The starting design is an antibody Fv modelled against dUTP diphosphatase. Its light-chain CDR-L3 lies along a target loop, and CDR-L2 rests against a short helical stretch just before that loop. The heavy chain reaches a neighbouring patch of charged residues.

Target: MIKIKLTHPDCMPKIGSEEAAGMDLRAFFGTNPNSDLRAIAPGKSLMIDTGVAMEIPQGWVGIVVPRSSLGKRKLMIANTAGVIDSDYRGTIKMNLFNYGSELQTLENFERLCQIVIVPHYSTHHFEIVDELEETVRGEGGFGSSGSK

Starting design: VH: DVQLQESGPSLVKPSQTLSLTCSVTGDVSKVKEVSWIRKFPGNRLEYMGFVDSKDETHYNPSLKSRISITRDTSKNQYYLDLNSVTTEDTATYYCANLRDGYWGQGTLVTVSA VL: DIVLTQSPATLSVTPGNSVSLSCRASQSVLFVIHWYQQKSHESPRLLIKYANILMSGIPSRFSGSGSGTDFTLSINSVETEDFGMYFCQQDLFDNDTFGGGTKLEIK

Structure prediction before any mutation:
């Protein structure tokens, strides 16, 4: 059970289905009358607070990625994905970048991104070796067409 | 304040399409999405789906092959189309803004031959 | 789908007495349970959001509690205007679901 703290009740995340891997996070611009909308001009970025803080378990990491609807609007997370460490207690934020040619508006509490909680393997658990075990794939990747 | 009002036929024959309109008046800028909910005889409520200000939709999986929810921003109207109705679709249909708890009065639609 | 089971199906009460209505979810919905009242020939009226947040204009005799899977709507000193149907709703998951309802009627 992961504990979640909300800045406002309407920051409550949404889950698409019982089988969904991610939990949708929303924009939070505040609760006053001028909090309804924000805009991102072409070529500009805006830091978005989701109003959600999480107690991610040790050994796990939160990966924040855009919902598919953002890509259709030519919006992306400026650093590609958010990496939320298990000891982070601040609200989850995302820096959205408008790589399109049109002004994009965001509504307060609009679902923008999702967080997926996954296990991770710490770098101090790595062993440096001279050789790796052979596999059928070997060094084949990216479709492996033409591999010998 | 916001007012929602459903309109459309009260009687529809089986296999036809049920078409309803939700008209939003008052402070229309507060309504960022409209959901459709129906209440069957026996008081069971069923969420049908929604459409938002970006024309994104969600439909109840049980209805997904038959339902379409659309809107016309210039008229502040939202539309429900339910195809291929049967007598089991007889219900009172509501449009609502669920976030703020605004519901229309509901309209009874009877599906019978 | 998340199944919400409301009990009892019917609750008879003398005005002035207090009652509690149960809503049980088939899996955790955190705190994302809303309570509605629906009187005959009226649309549903939102009473409580997020398990325990009383909506503006709703009498303070109404309250909500619970988390996870078990939720309760309490009415302290029922008044004659309180009789009708009560529904719980979850909207943590995209496909919102409603409970089967509890009919509150005069004893």
């Amino acid at each position: 059970m992961i504990k979640i703290k909300l800045t406002h009740p309407d920051c409550m995340p949404k889950i698409g289905s019982e089988e969904a891997a991610g939990m949708d996070l929303r924009a939070f611009f505040g609760t006053n009358p001028n909090s309804d909308l924000r805009a991102i001009a072409p070529g500009k970025s805006l830091m978005i607070d989701t109003g959600v803080a999480m107690e991610i378990p040790q050994g796990w990491v939160g990966i924040v990625v855009p919902r598919s609807s953002l890509g259709k609007r030519k919006l992306m997370i400026a650093n590609t994905a958010g990496v939320i460490d298990s000891d982070y207690r601040g609200t989850i934020k995302m820096n959205l970048f408008n790589y399109g040619s049109e002004l994009q508006t965001l509504e307060n509490f609009e679902r923008l991104c999702q967080i997926v909680i996954v296990p991770h393997y710490s770098t101090h658990h790595f062993e440096i070796v001279d050789e790796l075990e052979e596999t059928v794939r070997g060094e084949g990747g990216f479709g492996s067409s033409g591999s010998k | 304040d916001v007012q929602l009002q459903e309109s459309g036929p009260s009687l529809v024959k089986p296999s036809q399409t049920l078409s309803l309109t939700c008209s939003v008046t008052g402070d229309v800028s507060k309504v960022k999405e409209v959901s459709w909910i129906r209440k069957f005889p026996g008081n069971r409520l069923e969420y049908m789906g929604f459409v938002d200000s970006k024309d994104e939709t969600h439909y109840n999986p049980s209805l997904k092959s038959r339902i379409s929810i659309t809107r016309d921003t210039s008229k502040n109207q939202y539309y429900l189309d339910l195809n291929s109705v049967t007598t089991e679709d007889t219900a009172t249909y509501y449009c609502a803004n669920l976030r703020d708890g605004y519901w229309g009065q509901g309209t009874l639609v009877t599906v019978s031959a | 789908d998340i199944v919400l089971t409301q009990s009892p199906a019917t609750l008879s009460v003398t005005p002035g007495n207090s009652v509690s209505l149960s809503c049980r979810a088939s899996q955790s919905v955190l705190f994302v349970i809303h309570w509605y009242q629906q009187k005959s020939h009226e649309s549903p009226r939102l009473l409580i959001k997020y398990a325990n947040i009383l909506m503006s204009g709703i009498p303070s005799r109404f309250s909500g509690s619970g988390s996870g899977t078990d939720f309760t709507l309490s009415i302290n000193s029922v008044e004659t205007e309180d009789f009708g149907m009560y529904f719980c709703q979850q909207d943590l998951f995209d496909n919102d679901t409603f409970g089967g309802g509890t009919k509150l009627e005069i004893k």

Residues are numbered sequentially along each chain, not by an antibody scheme. No binding was measured: every structure and effect here is a computed prediction. Each mutant is built on the best design so far, called the reference, and compared with it.

## Heavy-chain Lys54His

Heavy-chain Lys54, in CDR-H2, lies against the target's like-charged Arg73 and hydrogen-bonds to the backbone of Thr105. Could you tell me whether Lys54His improves affinity?

Yes, predicted affinity improves, and this mutant becomes the reference. The histidine stays against the target's Arg73 and hydrogen-bonds to both it and Glu110. A mostly neutral ring probably relieves the repulsion while remaining a good polar partner.

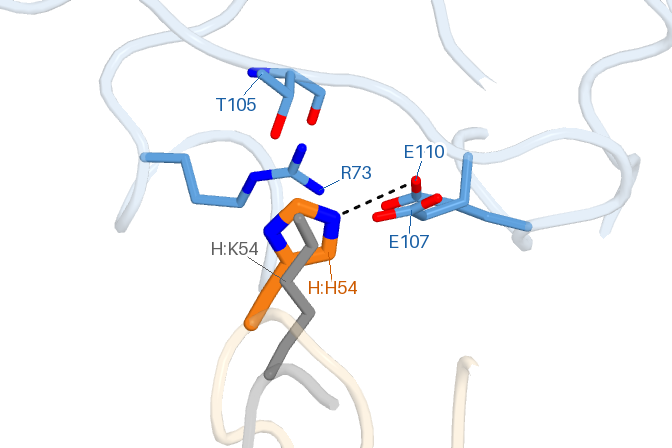
Heavy-chain Lys54His near target Arg73, Thr105, Glu107 and Glu110, with the old side chain gray, the new one orange and target residues blue. In every panel, a dashed line is a polar contact in that particular model; the text follows the consensus of the predictions, so the two can differ.

## Heavy-chain Lys32Trp, light-chain Asp94Glu

Heavy-chain Lys32, in CDR-H1, forms a salt bridge with the target's Glu107. Light-chain Asp94, in CDR-L3, touches target Lys14 and Gly16, shares a backbone hydrogen bond with Ile15 and pairs with Arg111. How would you rate Lys32Trp with Asp94Glu?

Beneficial, by the prediction, and both carry forward. The tryptophan spreads over target Glu107 and Glu110, while the glutamate keeps the aspartate's contacts but nears the like-charged target Asp24. Broader packing may outweigh the lost salt bridge, though neither mutation is tested alone.

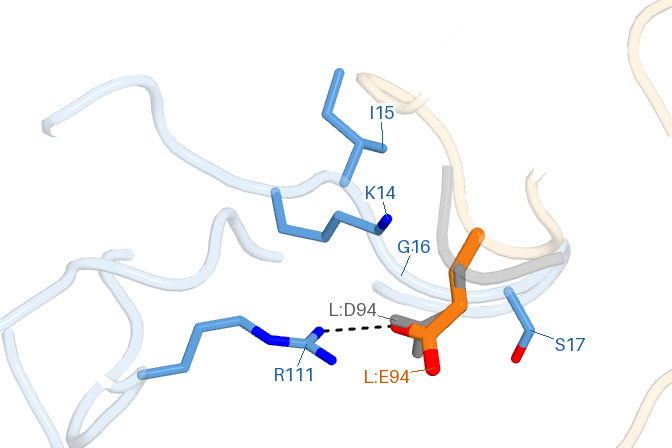
Light-chain Asp94Glu beside target Lys14, Ile15, Gly16, Ser17 and Arg111.

## Heavy-chain Phe50Ile and Arg99Thr, light-chain Glu94Asp

Heavy-chain Phe50, in CDR-H2, grazes the target's Arg111. Heavy-chain Arg99, in CDR-H3, pairs with target Asp10, sits near Arg26, and leans on Phe109 while hydrogen-bonding to its backbone. Light-chain Glu94 holds the target loop and Arg111. Are Phe50Ile, Arg99Thr and Glu94Asp together beneficial, detrimental or neutral?

Detrimental in the model, so the reference stands. Aspartate reproduces the glutamate's contacts, but neither new heavy-chain residue stays in touch with the target. Losing the arginine's reach is a plausible cause, although the mutations cannot be separated.

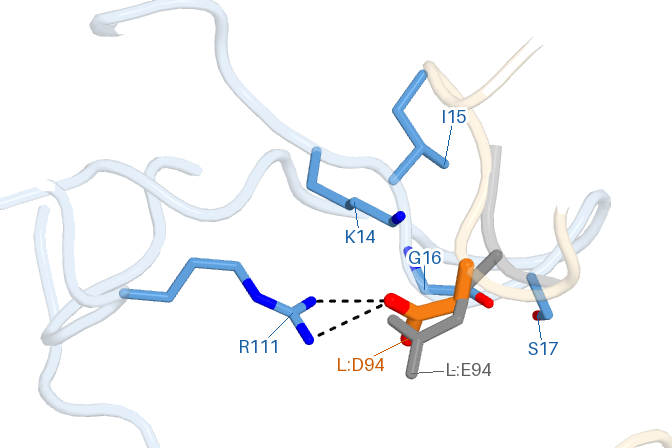
Light-chain Glu94Asp beside target Lys14, Ile15, Gly16, Ser17 and Arg111.

## Light-chain Leu92Asn

Light-chain Leu92, in CDR-L3, nestles against the target's Met12 and Ile15 and makes a backbone hydrogen bond with the latter. Is Leu92Asn worth synthesizing for tighter binding?

No, it is predicted to bind far worse and is dropped. The model cannot place this mutant reliably. A polar amide is probably a poor partner for two hydrophobic side chains.

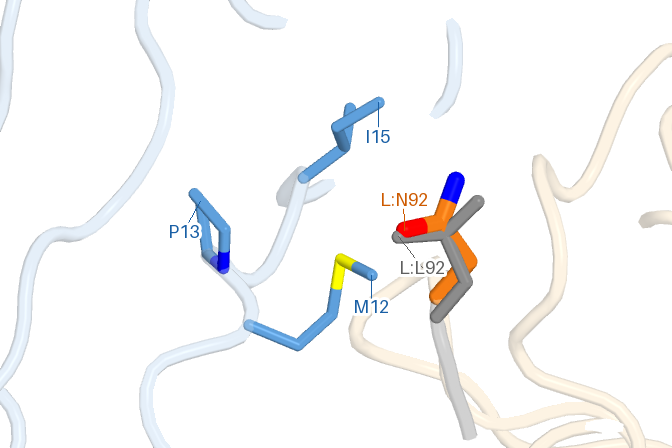
Light-chain Leu92Asn near target Met12, Pro13 and Ile15.

## Light-chain Asp96Gly

Light-chain Asp96, also in CDR-L3, forms a salt bridge with the target's Lys14. Does Asp96Gly improve affinity?

No, predicted affinity drops sharply, and the aspartate stays. No dependable binding arrangement emerges. Glycine removes the lysine's charged partner and may also loosen the binder's loop.

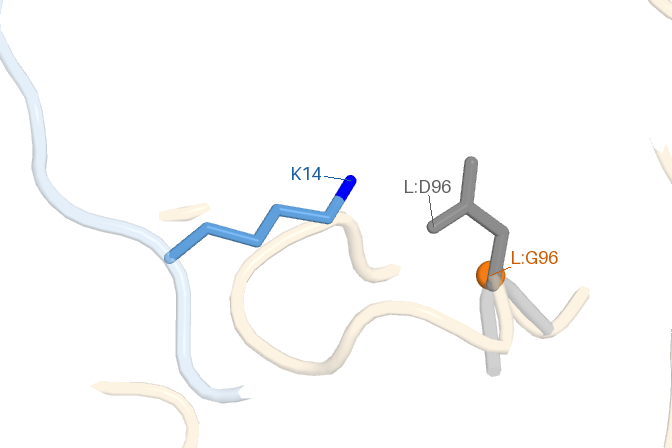
Light-chain Asp96Gly near target Lys14.

## Light-chain Phe31Leu

Light-chain Phe31, in CDR-L1, rests on the target's Met12. How does Phe31Leu rate?

Most likely beneficial, according to the model, and it joins the reference. Leucine makes no lasting target contact. Light-chain Tyr50 now meets target Met12 while light-chain Leu92 leaves it, and hydrogen bonds to the target backbone at Lys14 and Thr105 disappear. These shifts do not clearly explain the gain.

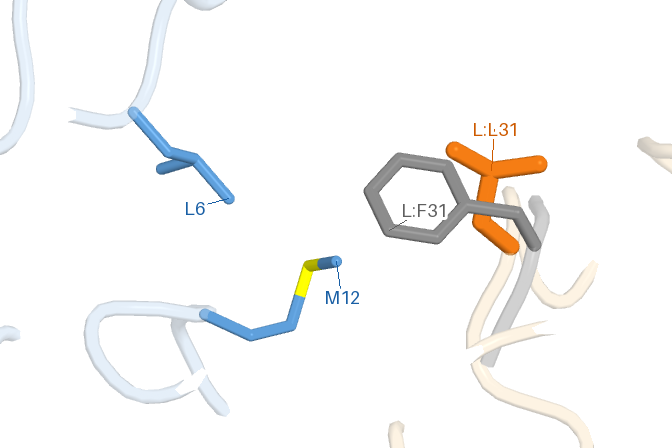
Light-chain Phe31Leu near target Leu6 and Met12.

## Heavy-chain His54Tyr and Arg99Pro

Heavy-chain His54 hydrogen-bonds to the target's Arg73 and Glu110, while heavy-chain Arg99 lies against target Phe109, near Arg26. Which label fits His54Tyr with Arg99Pro: beneficial, detrimental or neutral?

Strongly detrimental, the model predicts, and neither is kept. The mutant's position on the target becomes uncertain. Tyrosine may be too long for the histidine's hydrogen bonds, or proline may distort CDR-H3.

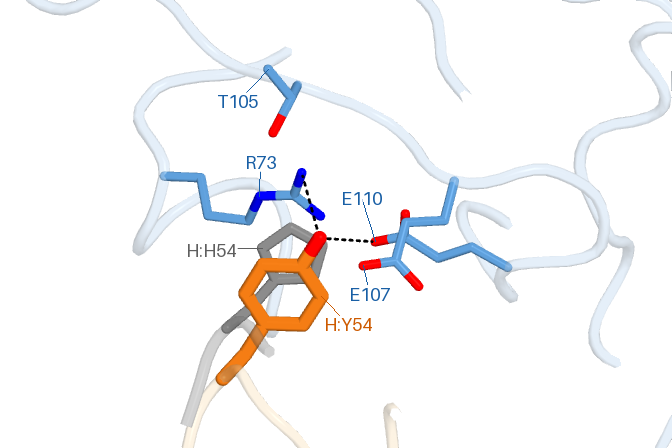
Heavy-chain His54Tyr near target Arg73, Thr105, Glu107 and Glu110.

## Heavy-chain Lys30Ser

Heavy-chain Lys30, in CDR-H1, forms a salt bridge with the target's Asp36. If I want tighter binding, should I make Lys30Ser?

No, it is expected to bind worse, so the lysine remains. Serine loses touch with the target, probably because it has neither the length nor the charge to engage the aspartate.

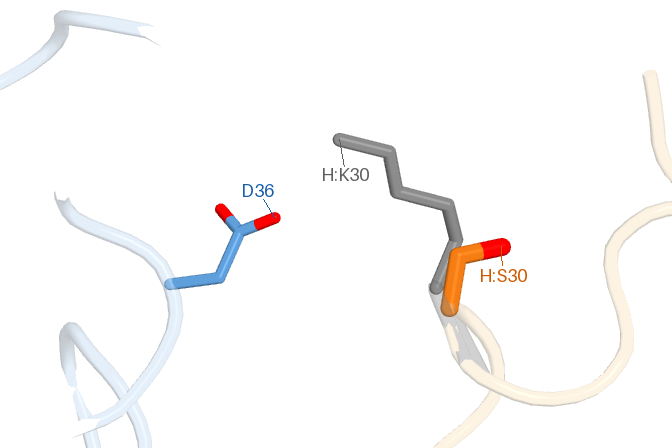
Heavy-chain Lys30Ser near target Asp36.

## Light-chain Tyr50Arg

Light-chain Tyr50, in CDR-L2, covers the target's Pro9, Asp10 and Met12 and hydrogen-bonds to Asp10. Can you tell me whether Tyr50Arg raises affinity?

No, computed affinity falls steeply, and the reference is unchanged. The model finds no convincing fit. Arginine might seem a natural partner for the target's aspartate, but this spot probably prefers a ring that can both lie against the proline and donate a hydrogen bond.

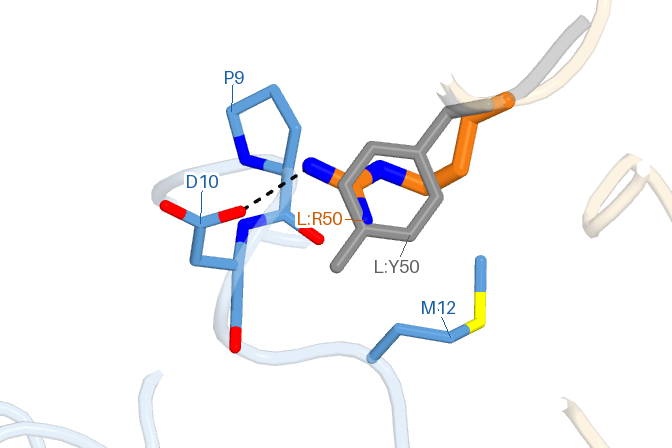
Light-chain Tyr50Arg near target Pro9, Asp10 and Met12.

## Heavy-chain Asp52Asn and His58Gly, light-chain Val32Ala

Heavy-chain Asp52 and His58, in CDR-H2, have no regular contact with the target. Light-chain Val32, in CDR-L1, touches target Met12. How would you rate Asp52Asn, His58Gly and Val32Ala together?

Beneficial, as modelled, and all three enter the reference. The new heavy-chain residues remain out of contact, alanine still touches target Met12, and light-chain Asp91 regains its backbone hydrogen bond with target Lys14. The smaller side chain may let the light chain settle better, but no single mutation can take the credit.

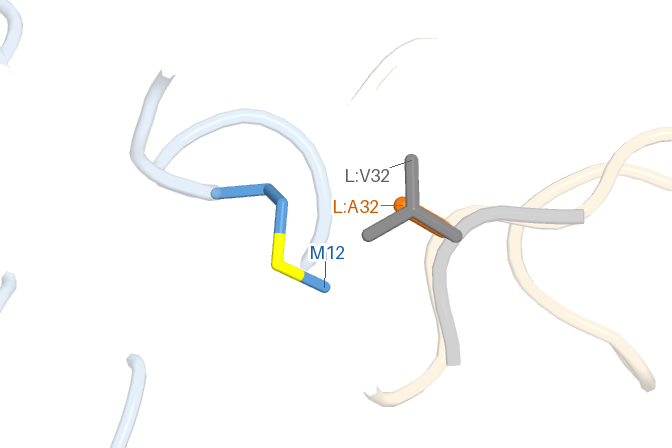
Light-chain Val32Ala beside target Met12.

## Light-chain Asp96Gly revisited

In the updated reference, light-chain Asp96 still pairs with the target's Lys14. Is Asp96Gly beneficial, detrimental or neutral here?

Detrimental again in the prediction, though less severely, and it is discarded. Glycine makes no sustained contact, while light-chain Ile2 gains a backbone hydrogen bond with target Glu18. A loss in both backgrounds suggests that the salt bridge matters.

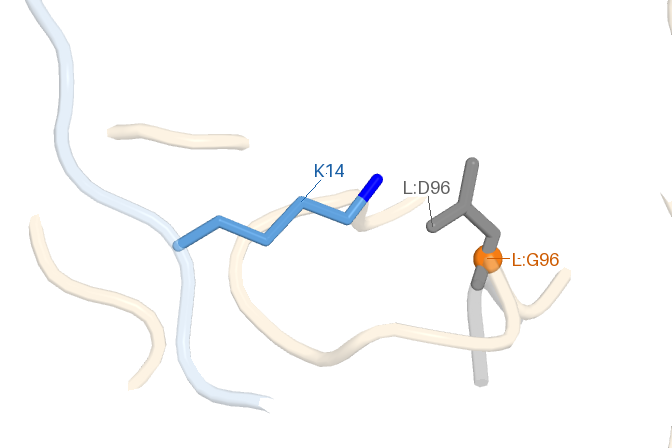
Light-chain Asp96Gly near target Lys14.

## Light-chain Leu31Thr

Light-chain Leu31 now just brushes the target's Met12. Is Leu31Thr worth synthesizing for a tighter binder?

Probably not; predicted binding is about the same, so leucine stays. Threonine brushes the methionine just as lightly, suggesting that this position contributes little directly.

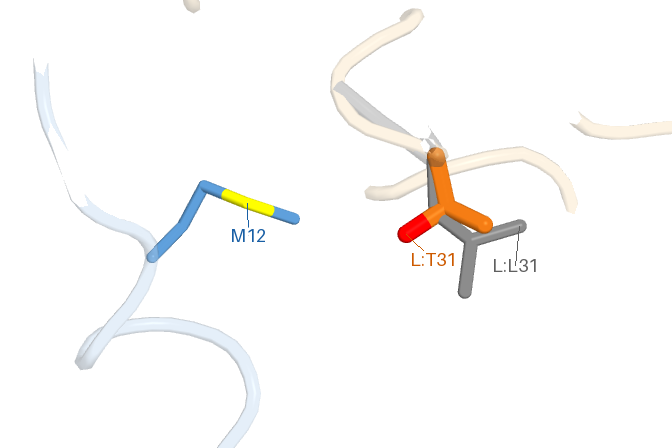
Light-chain Leu31Thr near target Met12.

## Heavy-chain Arg99Lys, light-chain Tyr50His

Heavy-chain Arg99 engages the target's Asp10 and Phe109, close to Arg26. Light-chain Tyr50 covers target Pro9, Asp10 and Met12. Does combining Arg99Lys with Tyr50His improve affinity?

No, predicted affinity is roughly steady, and the reference is retained. Lysine keeps only the contact with target Phe109, losing the salt bridge but also the nearby like charge. Histidine leaves target Met12, yet lies against Pro9 and hydrogen-bonds to its backbone and to Asp10. Both may preserve what matters most, though opposing effects could also cancel.

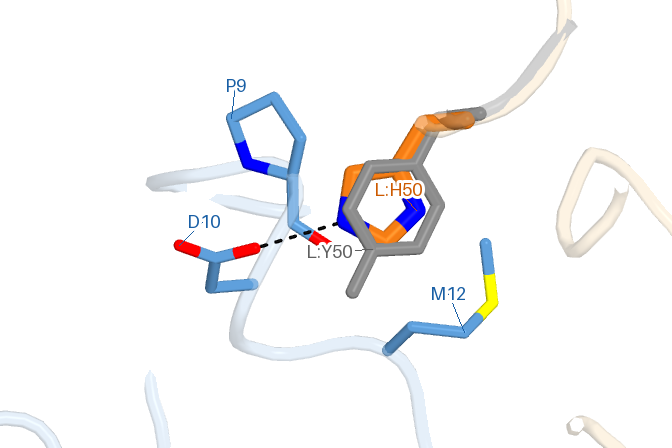
Light-chain Tyr50His near target Pro9, Asp10 and Met12.

## Light-chain Leu92Asp, Phe93Trp and Glu94Ile

In light-chain CDR-L3, Leu92 contacts the target's Met12 and Ile15, Phe93 rests on target Ile15, and Glu94 follows the target loop and pairs with Arg111. How do Leu92Asp, Phe93Trp and Glu94Ile rate together?

Very harmful, by the prediction, and none is adopted. The model yields no trustworthy complex. Putting a charge against hydrophobic residues and removing a salt bridge are both likely costs, while the tryptophan's own effect is unknown.

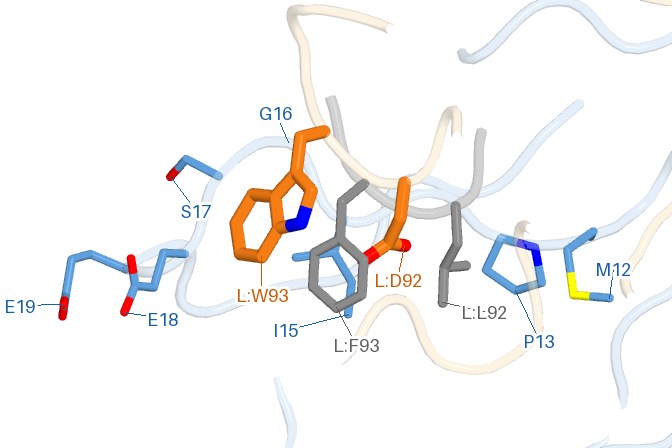
Light-chain Phe93Trp and Leu92Asp near target Met12, Pro13, Ile15, Gly16, Ser17, Glu18 and Glu19.

## The resulting design

The best design carries heavy-chain Lys32Trp, Asp52Asn, Lys54His and His58Gly with light-chain Phe31Leu, Val32Ala and Asp94Glu. It is predicted to bind far better than the start, with a confidently modelled interface.

Final design: VH: DVQLQESGPSLVKPSQTLSLTCSVTGDVSKVWEVSWIRKFPGNRLEYMGFVNSHDETGYNPSLKSRISITRDTSKNQYYLDLNSVTTEDTATYYCANLRDGYWGQGTLVTVSA VL: DIVLTQSPATLSVTPGNSVSLSCRASQSVLLAIHWYQQKSHESPRLLIKYANILMSGIPSRFSGSGSGTDFTLSINSVETEDFGMYFCQQDLFENDTFGGGTKLEIK

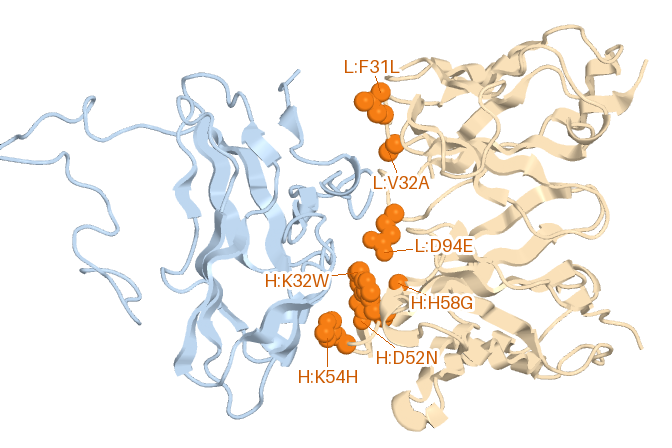
The whole final complex, with the target pale blue, the binder pale orange and side chains that differ from the start as orange spheres.

## What this target wants

The predictions favor a CDR-L3 that matches the target's loop in both backbone and side chains. That means hydrophobic light-chain Leu92 and Phe93 against target Ile15, and acids at light-chain 94 and 96 for target Arg111 and Lys14. They also favor a hydrogen-bonding ring at light-chain 50, over target Pro9 and Asp10, and accept smaller residues at light-chain 31 and 32, beside target Met12.

On the heavy chain, they favor Lys30 for target Asp36 and His54 between target Arg73 and Glu110. With less certainty, they support Trp32 over target Glu107, Phe109 and Glu110, and a long basic residue at 99 that reaches Phe109.

The predictions argue against a polar residue at light-chain 92, glycine at light-chain 96, arginine at light-chain 50 and a positive charge facing the target's Arg73.